# Variants of a nanobody against an EthD domain-containing protein

The target was an EthD domain-containing protein from leotiomyceta, or possibly one domain of it.

Target sequence: MSSSRVYCLTICACRKEGMDEDEYHRYLSEHHSNLVKGHLAAKGILSYTMTHNTTETKQMMTQIFGTYPEGDICKYDCFIQIHFKDVLDYIRAKDDPYYKEVILPDHAHFADPANTVFVTGWLETHVINGEAV

Starting nanobody, numbered sequentially along the chain: AVQLQASGGGFVQPGGSLRLSCAASGFISDLGIMGWFRQAPGKEREFVSYIFLSGGGTYYEDSVKGRFTISRDNSKNTVYLQMNSLRAEDTATYYCAAGNEWGVREGSYDYWGQGTQVTVSS

All structures and outcomes below were computed, and none was measured experimentally.

(1) The first design carried Glu101→Asp in the binder's CDR3, where the glutamate formed a salt bridge with target Lys94. It was predicted to bind far better than the start and became the incumbent. Aspartate kept the bridge, and its shorter, less flexible side chain may have held the charge in place more readily.

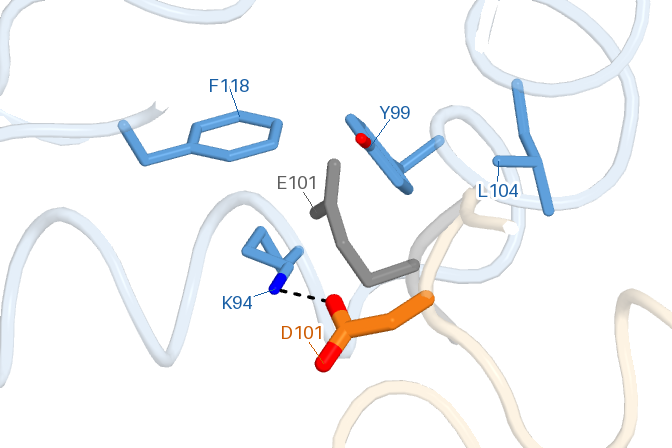
Glu101→Asp, with the old side chain in gray, the new one in orange, and target Lys94, Tyr99, Leu104 and Phe118 in blue. The close-ups each come from a single predicted structure, whose polar contacts are dashed; the description keeps to bonds found in a majority of the models.

(2) Phe52→Trp in CDR2 was combined with Trp102→Asn in CDR3. Phe52 lay against target Leu104, Pro105 and Ala108, while Trp102 covered target Leu104, His107, Ala111, Pro113, Thr116 and Phe118. Computed binding fell sharply, and the incumbent stood. The binder could not be placed reliably, perhaps through crowding at position 52, lost nonpolar packing at 102, or both.

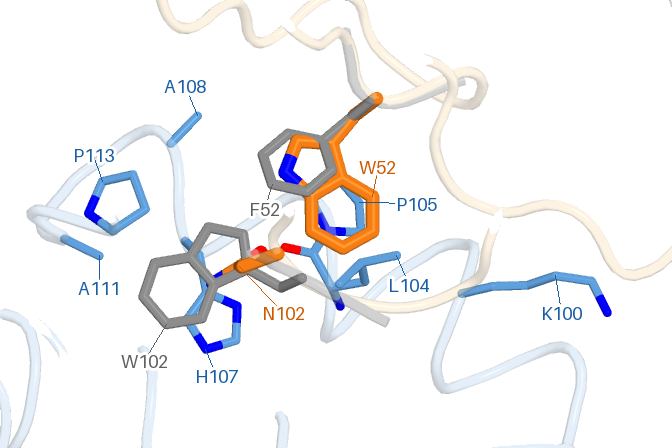
Phe52→Trp and Trp102→Asn, laid onto the incumbent's pose near target Leu104, Pro105, His107 and Pro113.

(3) Trp102→Phe put a smaller ring on the same broad patch of the target. The edit was predicted to be tolerated, without clear gain, and was not kept. Phenylalanine retained the contacts except those with target Thr116 and Phe118, and binder Asp101 gained packing against target Lys94. One ring apparently covered enough of this largely nonpolar surface.

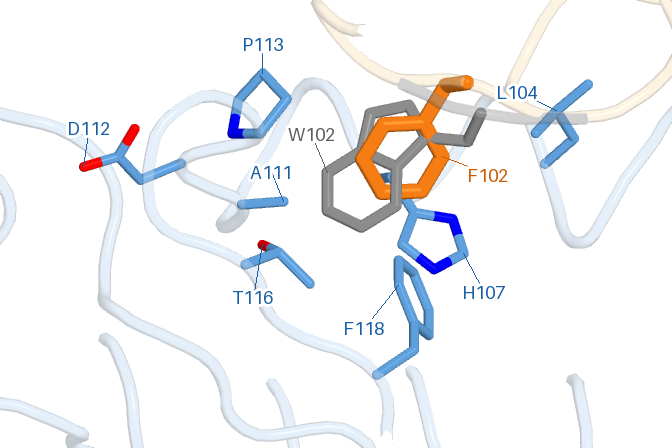
Trp102→Phe among target Leu104, His107, Ala111, Pro113, Thr116 and Phe118.

(4) Arg105→Gly removed a CDR3 arginine that hydrogen-bonded to the backbone of target Thr116. The design ranked far worse and was discarded. No dependable binding geometry emerged; glycine may have cost that bond or left the loop too flexible.

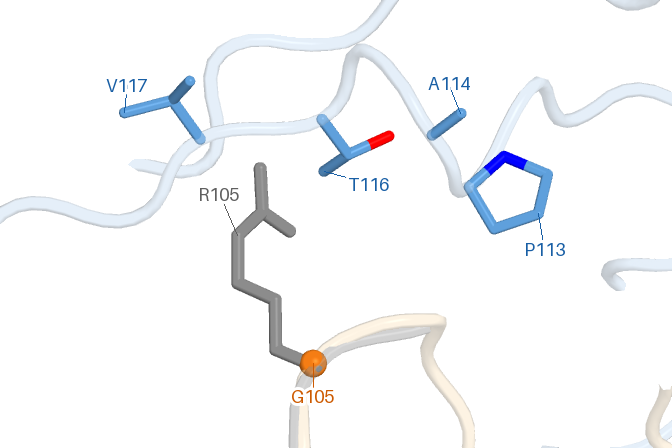
Arg105→Gly, superposed on the incumbent's pose beside target Pro113, Ala114, Thr116 and Val117.

(5) Gly57→Ser altered a CDR2 residue that grazed target Ala108, and Asp101→Glu lengthened the partner of target Lys94. This design was expected to be a much weaker binder and was set aside. Its position on the target was uncertain. Given design 1, the return to glutamate could have sufficed, leaving the serine's effect unknown.

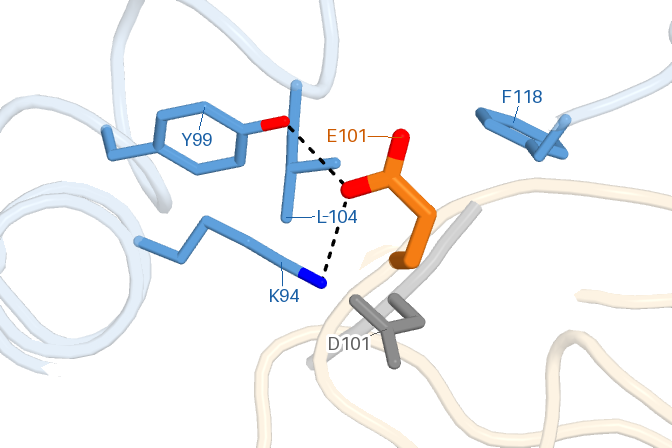
Asp101→Glu with target Lys94, Tyr99, Leu104 and Phe118.

(6) Phe52→Trp alone enlarged the ring resting on target Leu104, Pro105 and Ala108. It was predicted to be severely damaging, so phenylalanine stayed. The model found no convincing complex, possibly because the indole was too bulky to sit against this helix.

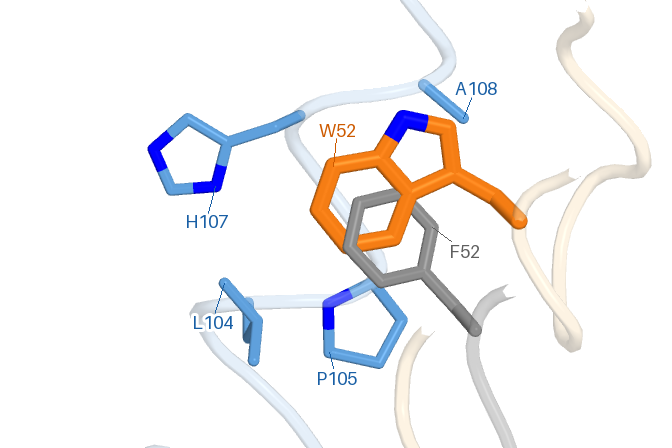
Phe52→Trp beside target Leu104, Pro105, His107 and Ala108.

(7) In CDR2, Tyr59→Leu replaced a ring that leaned on target Pro113. Computed binding went down steeply, and the edit was dropped. The binder's placement became unreliable. Aromatic faces often stack well on proline, an arrangement that branched leucine probably could not reproduce.

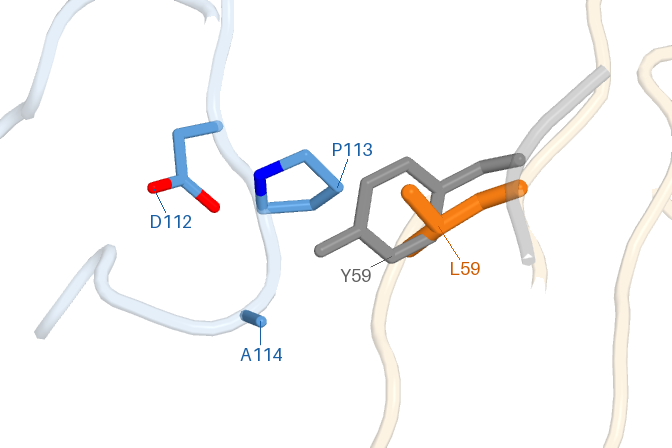
Tyr59→Leu near target Asp112, Pro113 and Ala114.

(8) Gly103→Leu added a side chain at a CDR3 position with no consistent target contact. Predicted to bind better, this design became the incumbent. Leucine packed against target Phe118, and the added hydrophobic contact plausibly outweighed the loss of a hydrogen bond from binder Asn100 to the backbone of target Lys94.

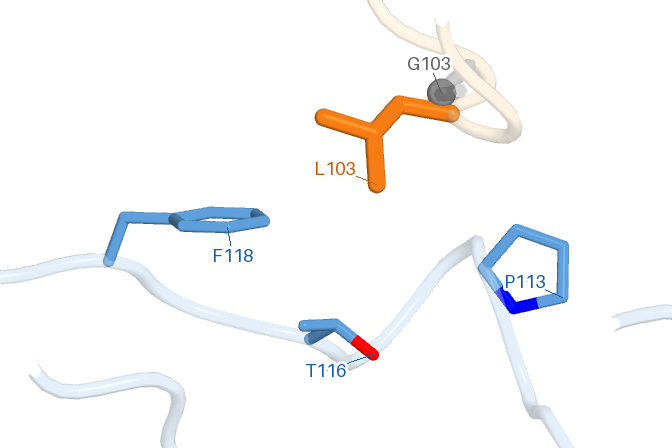
Gly103→Leu with target Pro113, Thr116 and Phe118.

(9) Ser54→Ala changed a CDR2 serine that touched target Glu101 and Pro105 and hydrogen-bonded to the former's backbone. The design ranked about level with the incumbent, which was retained. Alanine kept the packing without the bond, while binder Asn100 regained its bond to target Lys94. The hydroxyl therefore seemed dispensable.

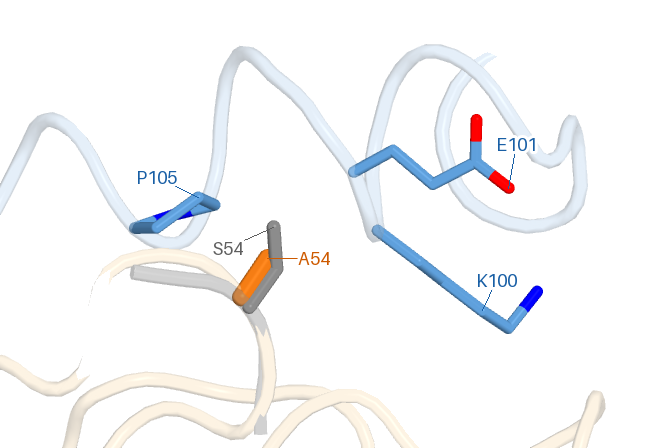
Ser54→Ala beside target Lys100, Glu101 and Pro105.

(10) Asn100→Asp and Trp102→Arg introduced charges into CDR3. The asparagine had rested on target Lys100, and the tryptophan had covered its patch while hydrogen-bonding to target His107. The pair was predicted to be highly damaging and was rejected. No reliable complex was obtained. Charge on the nonpolar patch was a plausible cause, although neither edit was tested alone.

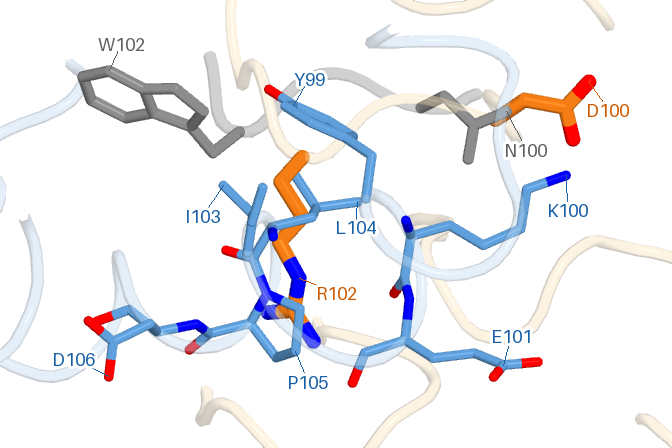
Asn100→Asp and Trp102→Arg, overlaid on the incumbent's pose near target Tyr99, Lys100 and Leu104.

(11) Trp102→Gln replaced the same tryptophan, while Val104→Phe enlarged a CDR3 residue touching target Pro113 and Ala114. The design was predicted to bind far worse and went no further. It lacked a well-defined docking position, which could have reflected lost aromatic packing, excess bulk at binder position 104, or both.

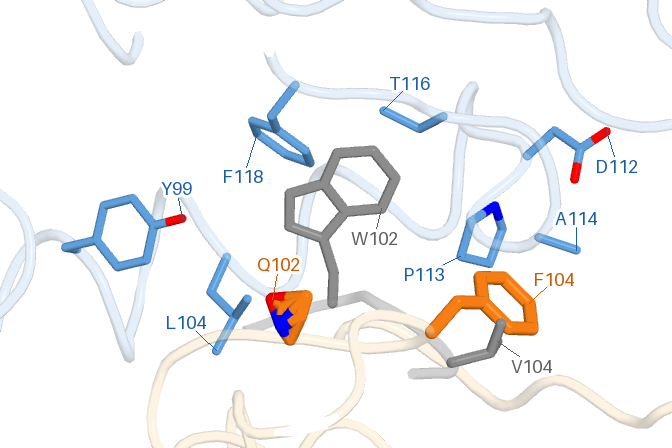
Trp102→Gln and Val104→Phe, laid onto the incumbent's pose by target Leu104, Pro113, Ala114 and Thr116.

(12) Asn100→Ser shortened the residue lying on target Lys100, and Ser108→Phe changed a CDR3 residue without a stable target contact. Computed binding hardly moved, and neither edit was adopted. Ser100 only brushed target Tyr99, Lys100 and Leu104, whereas Phe108 reached target Phe118 and binder Leu103 gained contact with target Pro113. Gains and losses may have cancelled.

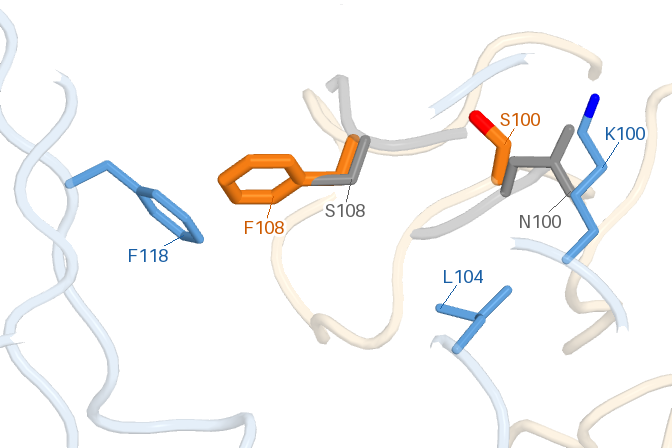
Asn100→Ser and Ser108→Phe with target Lys100, Leu104 and Phe118.

(13) Phe52→Tyr, at the contact with target Leu104, Pro105 and Ala108, accompanied Asn100→Ser, at the contact with target Lys100. This combination ranked far worse, leaving the incumbent in place. Tyrosine no longer touched target Pro105, and serine made no lasting contact. A hydroxyl may have suited the nonpolar helix face poorly, but the serine, here without Phe108, could also have contributed.

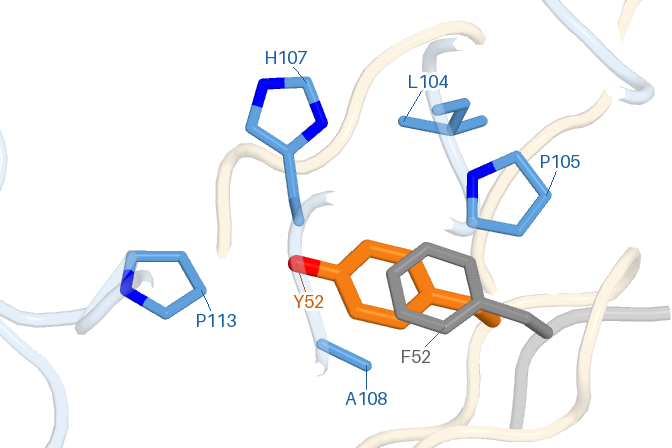
Phe52→Tyr near target Leu104, Pro105 and Ala108.

(14) Phe52→Ile and Ser54→Val changed both the ring on that helix and the serine that met target Glu101 and Pro105. Together they were predicted to be advantageous, giving a new incumbent. Ile52 packed against target Leu104 and Pro105, and Val54 against target Glu101 and Pro105, without the serine's hydrogen bond. Binder Asn100 left target Lys100 and bonded to the backbone of target Lys94. Compact, branched side chains may have fitted the helix more closely, though their separate contributions were unresolved.

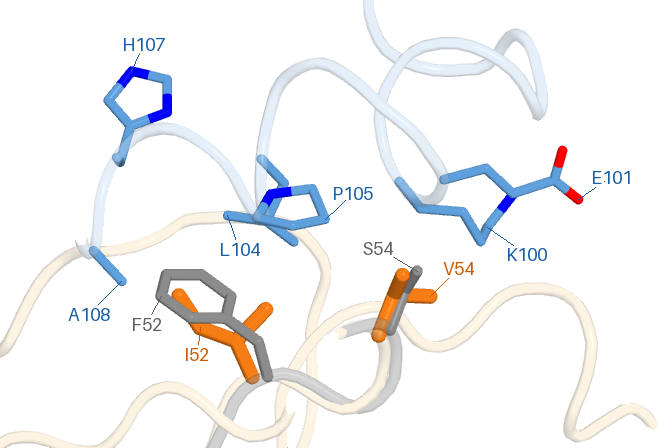
Phe52→Ile and Ser54→Val along target Glu101, Leu104, Pro105 and Ala108.

(15) Asp30→Trp replaced a CDR1 residue in marginal contact with target Lys100, and Tyr59→Trp enlarged the ring on target Pro113. The result was expected to be a far weaker binder and was not retained. With no trustworthy pose, contacts could not explain the decline; either indole might have been too large.

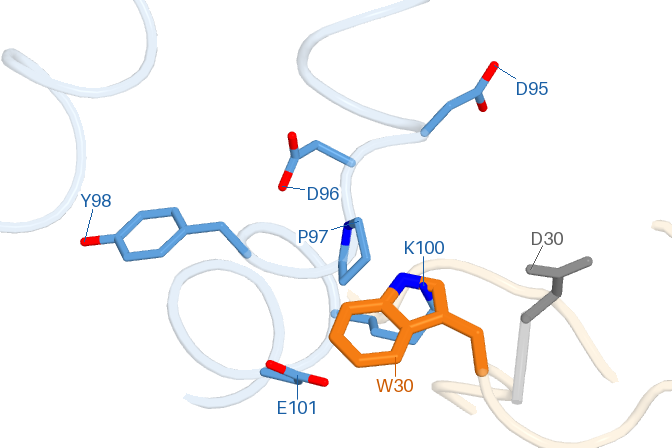
Asp30→Trp, superposed on the incumbent's pose near target Asp96, Pro97 and Lys100.

(16) Leu103→Tyr exchanged the leucine on target Phe118 for an aromatic residue. The design was predicted to bind about equally well, and leucine was kept. Tyrosine preserved the packing and hydrogen-bonded to target Lys94, while binder Tyr59 and Asp101 gained bonds to target Asp112 and Tyr99, respectively. These gains were perhaps offset by lost contacts from binder Asn100, Val104 and Arg105 to target Lys94, Ala114 and Thr116.

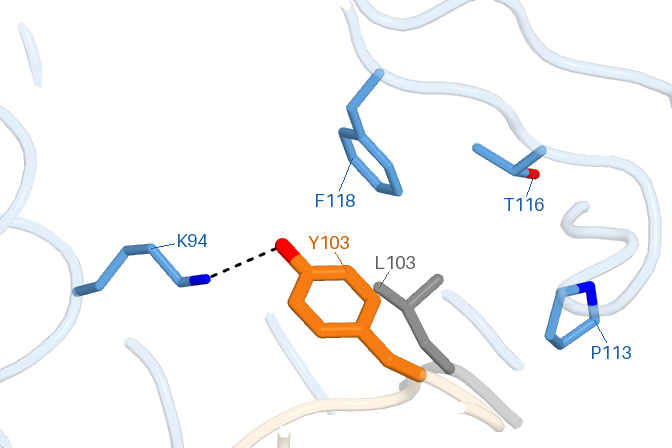
Leu103→Tyr with target Lys94, Pro113, Thr116 and Phe118.

The best design overall was design 14, which carried Phe52→Ile, Ser54→Val, Glu101→Asp and Gly103→Leu. It was predicted to bind far better than the start, with a confidently modelled interface.

Final sequence: AVQLQASGGGFVQPGGSLRLSCAASGFISDLGIMGWFRQAPGKEREFVSYIILVGGGTYYEDSVKGRFTISRDNSKNTVYLQMNSLRAEDTATYYCAAGNDWLVREGSYDYWGQGTQVTVSS

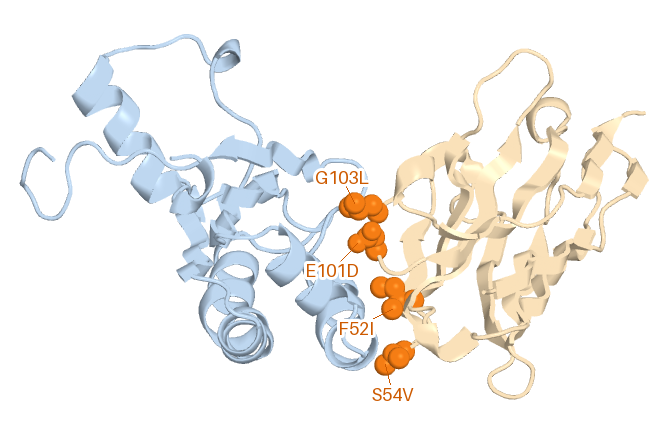
The final complex, with the target in pale blue, the binder in pale orange and side chains differing from the start as orange spheres.

Against this target, the predictions favored closely fitted nonpolar packing supported by a few polar contacts. In CDR3, they preferred aspartate to glutamate at 101, opposite target Lys94, and tryptophan or phenylalanine at 102, on the patch around target Leu104 and Pro113. Leucine or tyrosine at 103 covered target Phe118, while Val104 met target Pro113 and Ala114, and Arg105 bonded to the backbone of target Thr116. In CDR2, they favored the compact pair Ile52 and Val54 around target Pro105, with Tyr59 and the unvaried Tyr50 on target Pro113. Framework Lys65 formed a salt bridge with target Glu17, close to the like charge of binder Asp62, but neither binder position was varied.

The predictions argued against tryptophan at binder position 52, leucine at 59 and glycine at 105. Less certainly, because the edits came in pairs, they disfavored tyrosine at 52, polar or charged residues at 102, and added bulk at 30, 59 or 104. Extra hydrogen bonds did not necessarily raise computed binding; side-chain size and shape appeared to matter more.